# Side-chain requirements for an antibody against a Lentilactobacillus LSM protein

A surface that mixes exposed hydrocarbon with charged groups poses a double problem: a binder must cover the nonpolar side chains without burying a charge unpaired. The site considered here, formed by a helix and neighbouring strands of a Lentilactobacillus LSM domain-containing protein, is such a surface. All structures are models, and every effect on binding is a prediction obtained by scoring them.

Target: MTTTSSQFISVLMKAFLHKQMVSVELTDSHLSGSVIGIRDSQLFLQTLDKQITKIPLDQIKSAKVL

Starting antibody Fv: VH: EVKLEESGGGLVQPGGSMKLSCATSGFTNDFHFMDWVRQSPEKGLEWVAEIQSSKLDSATYYAESVKGRFTISRDDSKRRVYLQMNTLRAEDTGIYYCTGTFLDYMTILYWGQGTLVTVSA VL: DVVMTQTPLSLPVSLGNQASISCRSSQSLLEDDDYLGIHWYLQKPGQSPKLLIYKASDRFSGVPDRFSGSGSGTDFTLKISRVEAEDLGVYFCSQGFELPITFGSGTKLEIK

This is the structural model for those sequences.
């Protein structure tokens, strides 16, 4: 539940700091991109097409650095 | 020089309405986030509302204490952000700051000088 | 909501001495050294707040190196190594990791 999402927030914060690409798993989908912000209870992910996707942090099931 | 200038504050009776305006200048890119934050002796600094840039779908967010009463909006052609305040209460009294920031900073970067709103009979 | 608790509320200090201000969040926002969601502001008398430290330890442009921020988990500290008269005012910590954005109640730094 909430403990699972908090463990992946640290991975996302480190990727933000180091300008790394990530892969995030959501309930019904899977997204990859650069972490360009973490705030307002959201992850801001920039995909290769330069679009910015906002993902609520509590919807993230897993995250890994690519 | 980056500047944020608030206007529109003043004295208003409980139940009344007031519209605050914030003019932005001195930078080449629009802020990703613009927020209103108010300050009172009783509650200190209190976040009120946020509007995000058009690149972030112009999303808006409100503190629970103001939902349904306040509306944040923007006019990019005029480089202005507004706060429409309806059904004002004594507890809304305070100095209202317009603020701005970008994604990379994770926090408020610039604050205006503030405009005083007094809600009193 | 994340509650930010500052101590002390008032901090009298002699010029040239070190000052240390503490901020504690009501919940852990991260578990390691890379937490970046705590920020510090100074409000000088008659002025609006101004950013000092963001991402826990990064000094904003023009902020002297006598200001430093540190901490992890729920406990964060702002240090001023040699207090000068221009440093007097109210210091606020803040988090914006979660909505609503929240602020500490402030620490007034004043001359002893």
């Amino acid at each position: 539940m909430t403990t699972t999402s908090s463990q992946f927030i640290s991975v996302l914060m480190k990727a933000f700091l180091h300008k790394q690409m990530v892969s995030v798993e959501l309930t019904d989908s899977h997204l990859s991109g650069s972490v360009i912000g973490i705030r307002d209870s959201q992850l801001f992910l920039q995909t290769l097409d330069k679009q910015i996707t906002k993902i609520p942090l509590d919807q993230i099931k897993s995250a890994k650095v690519l | 020089e980056v500047k944020l200038e608030e206007s529109g504050g003043g004295l208003v009776q409980p139940g009344g309405s007031m519209k605050l305006s914030c003019a932005t200048s001195g930078f080449t890119n629009d802020f990703h986030f613009m927020d209103w934050v108010r300050q009172s002796p009783e509650k200190g600094l209190e976040w009120v509302a946020e509007i995000q840039s058009s690149k972030l779908d112009s999303a808006t967010y409100y503190a629970e204490s103001v939902k349904g009463r306040f509306t944040i909006s923007r006019d990019d052609s005029k480089r202005r952000v507004y706060l429409q305040m309806n059904t004002l209460r004594a507890e809304d009294t305070g100095i209202y700051y317009c603020t701005g920031t970008f994604l990379d900073y994770m926090t408020i970067l610039y604050w205006g000088q503030g405009t005083l709103v007094t809600v009193s009979a | 909501d994340v509650v930010m608790t500052q101590t002390p509320l008032s901090l009298p200090v002699s010029l040239g001495n070190q000052a240390s201000i503490s901020c504690r969040s009501s919940q852990s926002l991260l578990e390691d050294d890379d937490y970046l969601g705590i920020h510090w502001y100074l409000q000088k008398p008659g002025q609006s707040p101004k950013l000092l430290i963001y991402k826990a330890s990064d000094r904003f442009s023009g902020v002297p190196d006598r200001f430093s921020g540190s901490g992890s988990g729920t406990d964060f500290t702002l240090k001023i190594s040699r207090v000068e008269a221009e440093d007097l005012g109210v210091y606020f910590c803040s988090q914006g990791f979660e909505l609503p954005i929240t602020f500490g109640s402030g620490t007034k730094l004043e001359i002893k």

Numbering is sequential along each chain. HC and LC mark the antibody's heavy and light chains, and unprefixed residues belong to the target. Initially, the HC meets strand residues Ile36, Arg39, Phe44 and Lys54, while the LC lies against helix residues Ile9, Met13 and Leu17 and the Asp40 loop. Each step modifies the best design so far, called the reference.

## 1. HC positions 52 and 104

HC Gln52Asn/Asp104Met is far inferior to the reference by the score. HC Gln52, in CDR-H2, hydrogen-bonds to Lys54, whereas HC Asp104 only grazes the target. The shorter asparagine may fall short of the lysine, but the variant cannot be placed reliably, so neither substitution can be singled out.

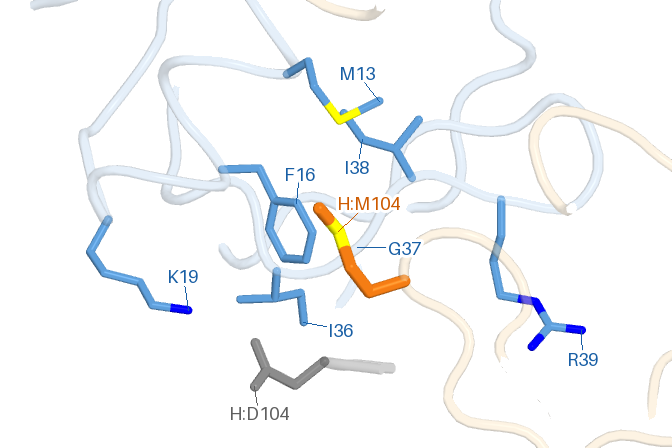
HC Asp104Met is overlaid on the reference pose near Phe16, Lys19 and Ile36, with the old side chain gray, the new orange and target residues blue. Here and below, any dashes link polar atoms that lie close in one sampled model; only those that persist from model to model count as bonds in the text.

## 2. HC position 33 and LC position 36

HC Phe33Tyr with LC Leu36Phe also scores far below the reference. HC Phe33 rests against Arg39 and Phe44, and LC Leu36 against Met13 and Leu17. Both replacements add bulk at existing contacts, which may explain why no dependable pose emerges.

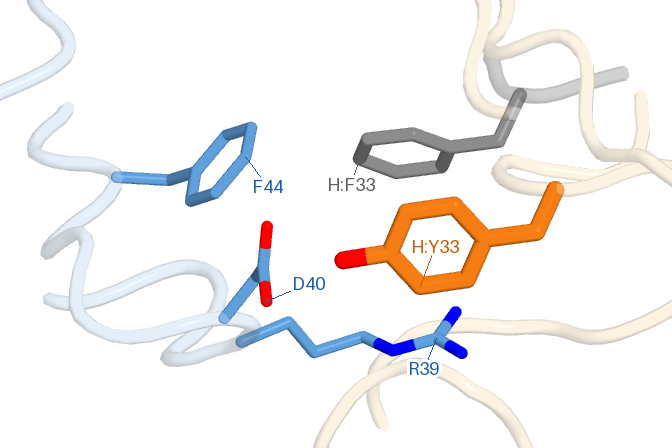
HC Phe33Tyr is shown with Arg39, Asp40 and Phe44.

## 3. HC position 103 and LC position 97

HC Leu103Pro with LC Phe97Tyr proves greatly inferior. In the reference, HC Leu103 covers Ile36 and Phe44, and LC Phe97 lies among Ile9, Met13, Ile38 and Leu57. The variant's placement is uncertain. Proline could distort CDR-H3, and a tyrosine hydroxyl may suit that nonpolar patch poorly.

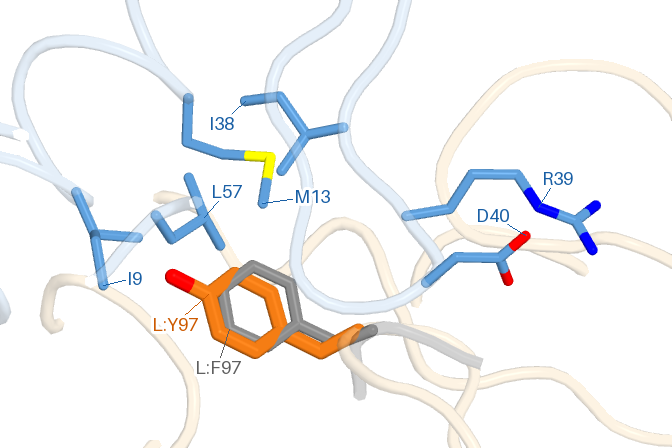
LC Phe97Tyr is overlaid on the reference pose among Ile9, Met13, Ile38 and Leu57.

## 4. HC positions 104 and 106

HC Asp104Glu/Met106Phe is superior by the score and becomes the reference. HC Phe106 keeps the methionine's contacts with Met13 and Phe16 and adds Gly37, where the absence of a side chain may leave room for a ring. HC Glu104 remains peripheral. The pose also shifts, easing HC Glu50 away from the like-charged Asp40 but losing hydrogen bonds to Gln42 and Ser10, so the gain has no single evident source.

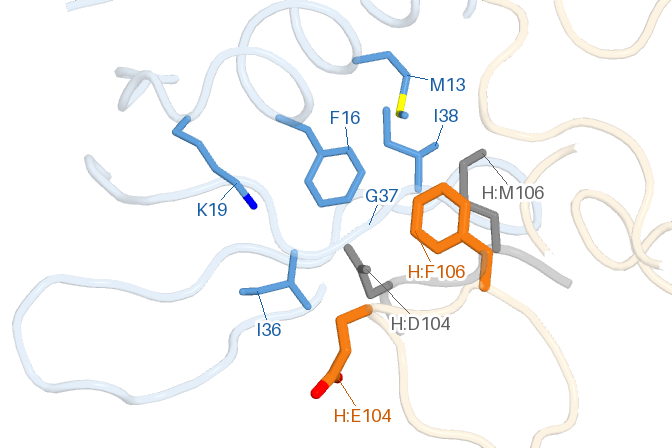
HC Asp104Glu/Met106Phe is shown with Met13, Phe16, Ile36 and Gly37.

## 5. HC positions 56 and 106, LC position 55

HC Leu56His/Phe106Tyr with LC Lys55Ile is inferior by a wide margin. HC Leu56 lies against Phe44, Ile52 and Lys54, while LC Lys55 merely brushes Phe16. Both HC substitutions bring polar atoms into largely nonpolar contacts, a plausible cost that cannot be checked without a credible pose.

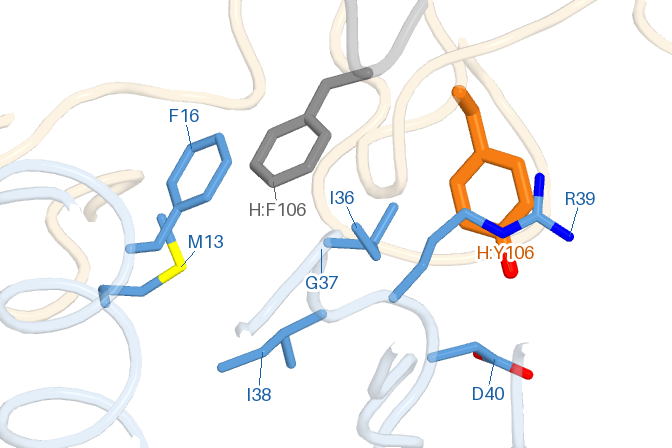
HC Phe106Tyr is overlaid on the reference pose near Met13, Phe16 and Gly37.

## 6. HC position 103, LC positions 35 and 55

HC Leu103Tyr with LC Tyr35Ser/Lys55Asp scores far worse. HC Tyr103 retains Ile36 but exchanges Phe44 for Ile52, suggesting that the ring cannot sit where leucine does. LC position 35 trades a faint contact with Leu17 for one with Met13, and LC Asp55 has no steady partner.

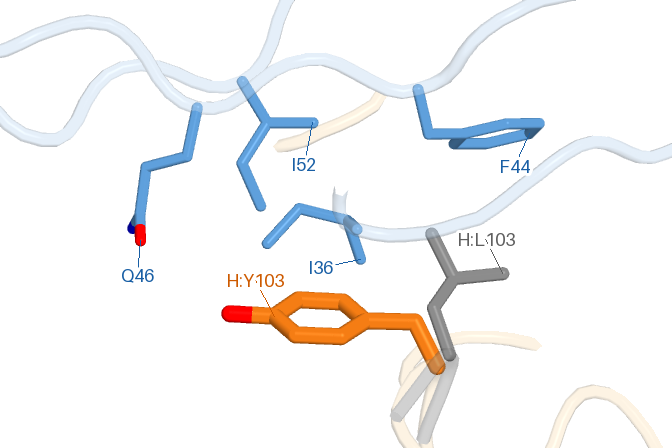
HC Leu103Tyr is shown with Ile36, Phe44 and Ile52.

## 7. HC positions 33 and 104

By the score, HC Phe33Tyr/Glu104Arg is far inferior. It adds a hydroxyl beside Arg39 and Phe44 and reverses a peripheral charge near Ile36, and no reliable pose results. This second large drop with HC Tyr33 casts suspicion on it, although it never appears alone.

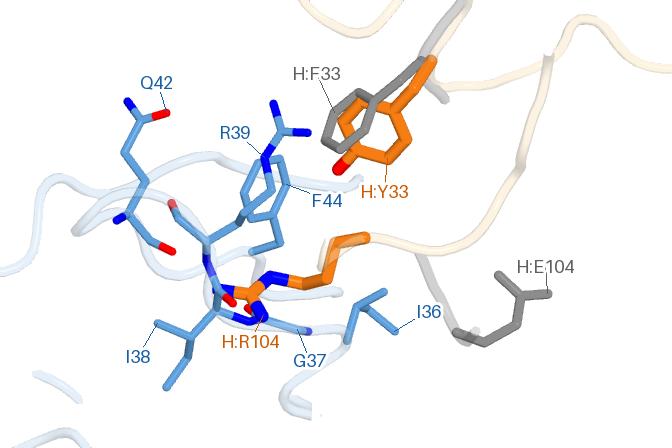
HC Phe33Tyr/Glu104Arg is overlaid on the reference pose near Ile36, Arg39 and Phe44.

## 8. HC positions 33, 50 and 52

HC Phe33Trp/Glu50Asp/Gln52Asp falls far short of the reference. It enlarges the ring against Arg39 and Phe44, and shortens both the salt-bridge partner of Arg39 and the hydrogen-bond partner of Lys54. Aspartate has a suitable charge for each but may lack the reach. The model leaves the new geometry unresolved.

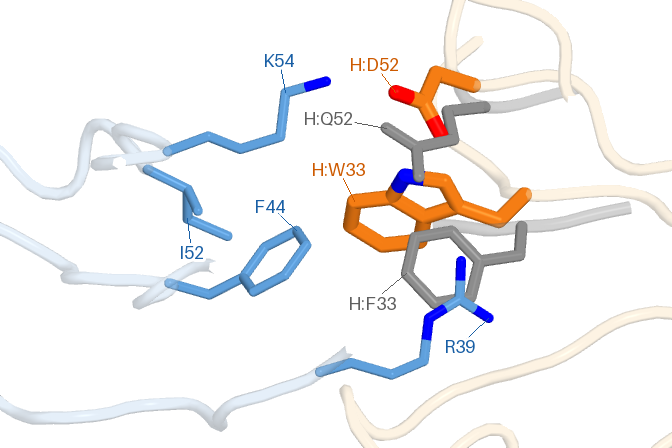
HC Phe33Trp/Gln52Asp is overlaid on the reference pose near Arg39, Phe44 and Lys54.

## 9. LC positions 32, 33 and 37

LC Asp32Leu/Asp33Tyr/Gly37Tyr is superior and is carried forward. Where LC Asp33 meets only Met13, tyrosine spreads across Ile9, Ser10 and Met13. LC Tyr37 hydrogen-bonds to the Ile38 backbone from a previously idle position, while LC position 32 stays without steady contact. Broader helix coverage and the added bond probably both contribute.

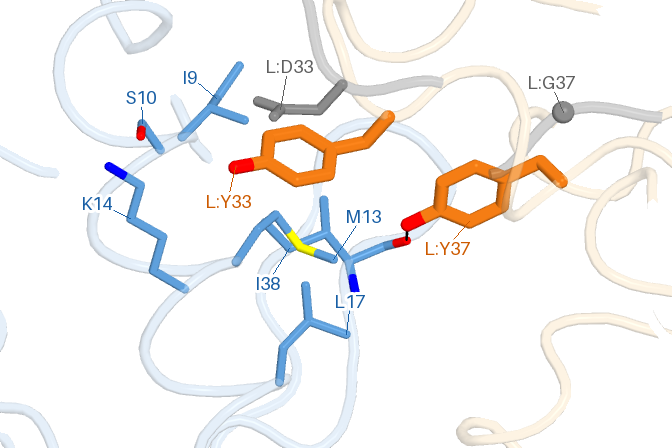
LC Asp33Tyr/Gly37Tyr is shown with Ile9, Ser10, Met13 and Ile38, the old binder overlaid on the new pose.

## 10. HC positions 30, 54 and 103

HC Asp30Gly/Ser54Pro/Leu103Ile yields a superior score and a new reference. HC Ile103 holds Ile36 and Phe44 and adds Ile52, so its branching appears to fit this nonpolar strand surface. HC Gly30 and HC Pro54 make no sustained contact, though they could contribute through loop shape.

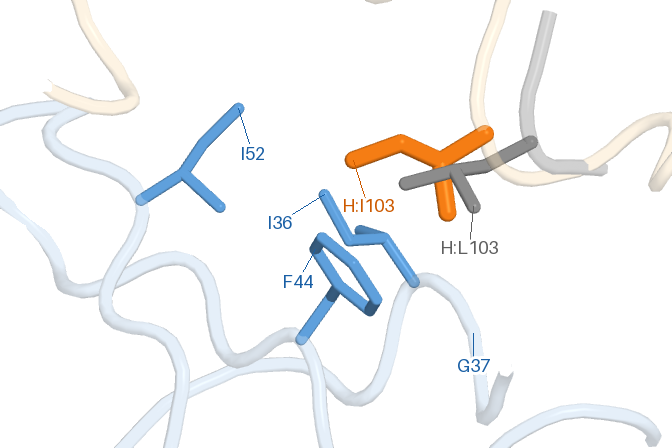
HC Leu103Ile is shown with Ile36, Phe44 and Ile52.

## 11. LC positions 30 and 96

LC Leu30Val/Gly96Arg is markedly inferior. Of the leucine's contacts with Ile9, Met13 and Ile38, the shorter valine keeps only Met13. LC Arg96 puts a positive charge beside Arg39, where glycine scarcely touches, and a hydrogen bond from HC Tyr61 to Lys54 disappears. Lost packing and repulsion are both likely costs.

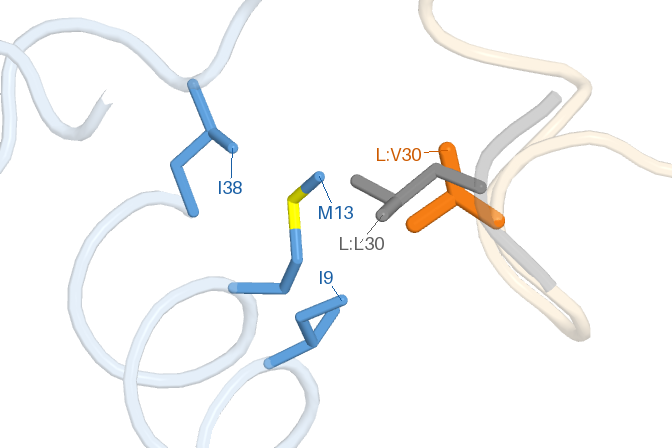
LC Leu30Val is shown with Ile9, Met13 and Ile38.

## 12. HC position 50, LC positions 30 and 33

HC Glu50Ile with LC Leu30Ser/Tyr33Phe scores far beneath the reference. Isoleucine cannot form the salt bridge to Arg39, serine offers little to Ile9, Met13 and Ile38, and phenylalanine removes a hydroxyl from the ring covering the helix. With no trustworthy pose, these effects cannot be separated.

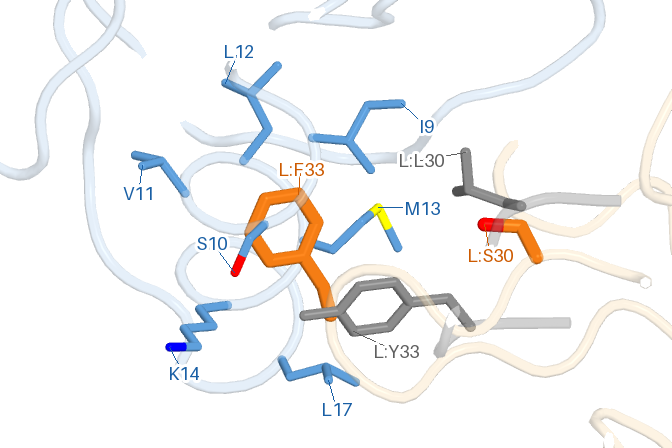
LC Leu30Ser/Tyr33Phe is overlaid on the reference pose near Ile9, Ser10, Met13 and Leu17.

## 13. HC positions 31 and 106

HC Phe31Ile/Phe106Met is about level by the score, and the reference stands. HC Ile31 gains a contact with Ile52. HC Met106 leaves Phe16, keeps Gly37, and reaches Phe44 and Arg39, forming a backbone hydrogen bond with the latter. A ring thus seems dispensable here, at least in this combination.

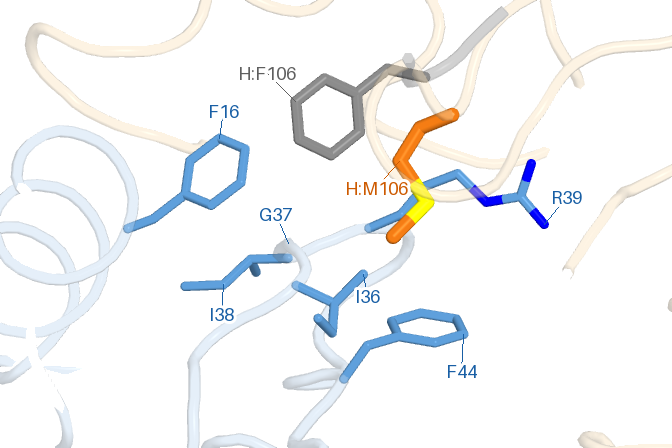
HC Phe106Met is shown with Phe16, Gly37, Arg39 and Phe44.

## 14. HC positions 104 and 106, LC position 37

HC Glu104Asp/Phe106Leu with LC Tyr37Arg is heavily inferior. In the reference, both HC residues touch Phe16, and LC Tyr37 lies against Ile38 and bonds to its backbone. Shorter HC side chains may loosen the packing, and arginine may suit the Ile38 region poorly, but the variant's pose is too uncertain to tell.

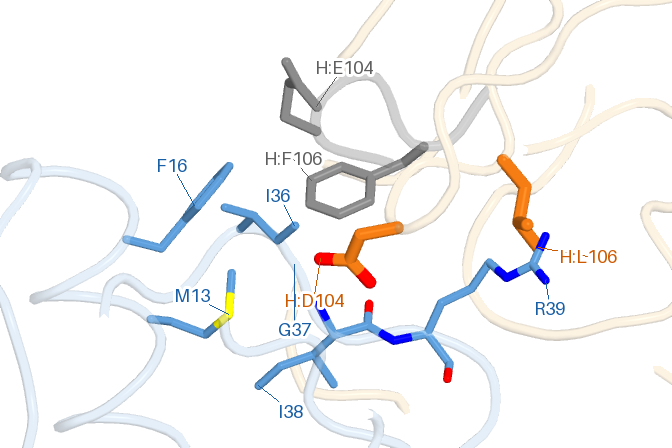
HC Glu104Asp/Phe106Leu is overlaid on the reference pose near Phe16, Ile36 and Gly37.

## 15. LC positions 31 and 98

LC Glu31Leu/Glu98Gln leaves the score essentially unchanged and is not retained. LC Leu31 gains a contact with Ile9, and LC Leu36 one with Phe16. LC Gln98 removes a charge near Asp40 but remains marginal. Extra nonpolar contact apparently need not bring a net benefit.

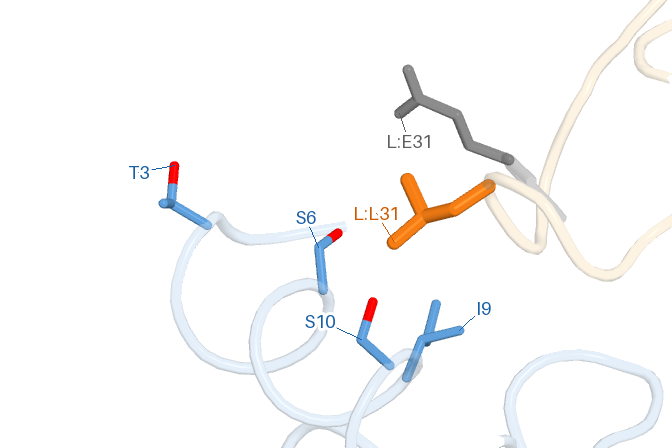
LC Glu31Leu is shown with Ser6, Ile9 and Ser10.

## 16. LC positions 29 and 60

LC Leu29Arg/Phe60Ala is superior by the score and is adopted. Neither original residue steadily contacts the target, and afterwards only LC Arg29 grazes Ile9. Elsewhere, Lys54 exchanges its hydrogen bond with HC Tyr61 for one with the HC Leu56 backbone, and packing against Gly37 and Arg39 is reduced. These contacts do not explain the gain.

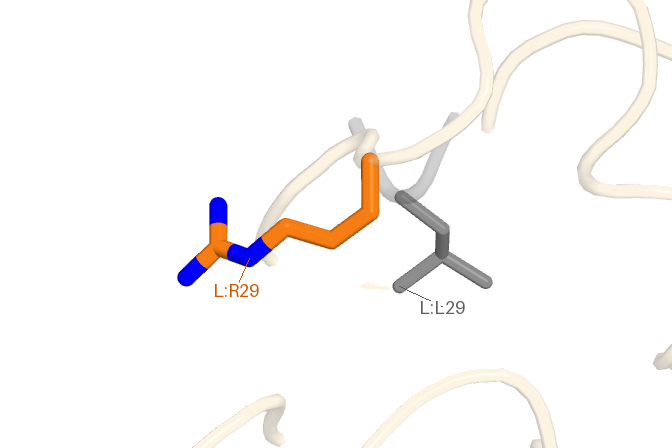
LC Leu29Arg is shown with the old binder overlaid on the new pose and no target residue close enough to draw.

## What the target asks of a binder

The best design, from step 16, is far superior to the start by the score, and its interface is modelled with confidence. It carries HC Asp30Gly/Ser54Pro/Leu103Ile/Asp104Glu/Met106Phe and LC Leu29Arg/Asp32Leu/Asp33Tyr/Gly37Tyr/Phe60Ala.

Final sequence: VH: EVKLEESGGGLVQPGGSMKLSCATSGFTNGFHFMDWVRQSPEKGLEWVAEIQSPKLDSATYYAESVKGRFTISRDDSKRRVYLQMNTLRAEDTGIYYCTGTFIEYFTILYWGQGTLVTVSA VL: DVVMTQTPLSLPVSLGNQASISCRSSQSRLELYDYLYIHWYLQKPGQSPKLLIYKASDRASGVPDRFSGSGSGTDFTLKISRVEAEDLGVYFCSQGFELPITFGSGTKLEIK

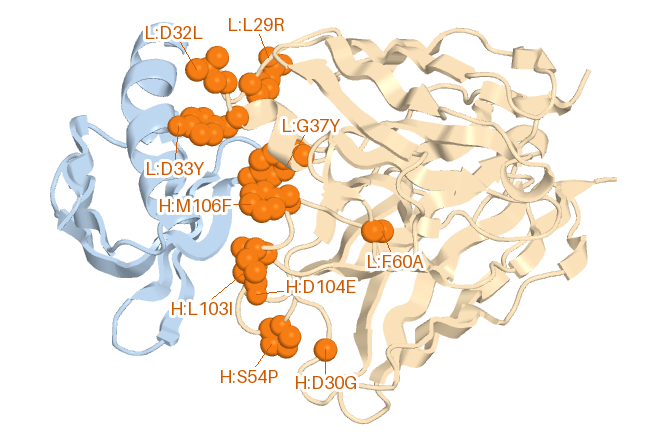
The final complex is shown with the target pale blue, the binder pale orange and side chains differing from the start as orange spheres.

Because substitutions always come in groups, individual preferences remain inferences. On the strands, the predictions favor nonpolar cover for Ile36, Phe44 and Ile52, supplied by HC Phe33, HC Leu56 and HC Ile103. They also favor polar partners of sufficient reach, HC Glu50 for Arg39 and HC Gln52 for Lys54. On the helix, they favor LC Tyr33 flanked by LC Leu30 and LC Leu36, with HC Phe106 against Phe16, although methionine appears workable at HC 106. LC Tyr37 bonds to the Ile38 backbone, and the backbones of LC Phe97 and LC Leu99 hold Asp40.

The predictions argue against positive charge beside Arg39, shortening its acidic partner or LC Leu30, larger rings at HC 33, proline or tyrosine at HC 103, and added hydroxyls on the phenylalanines at HC 106 and LC 97.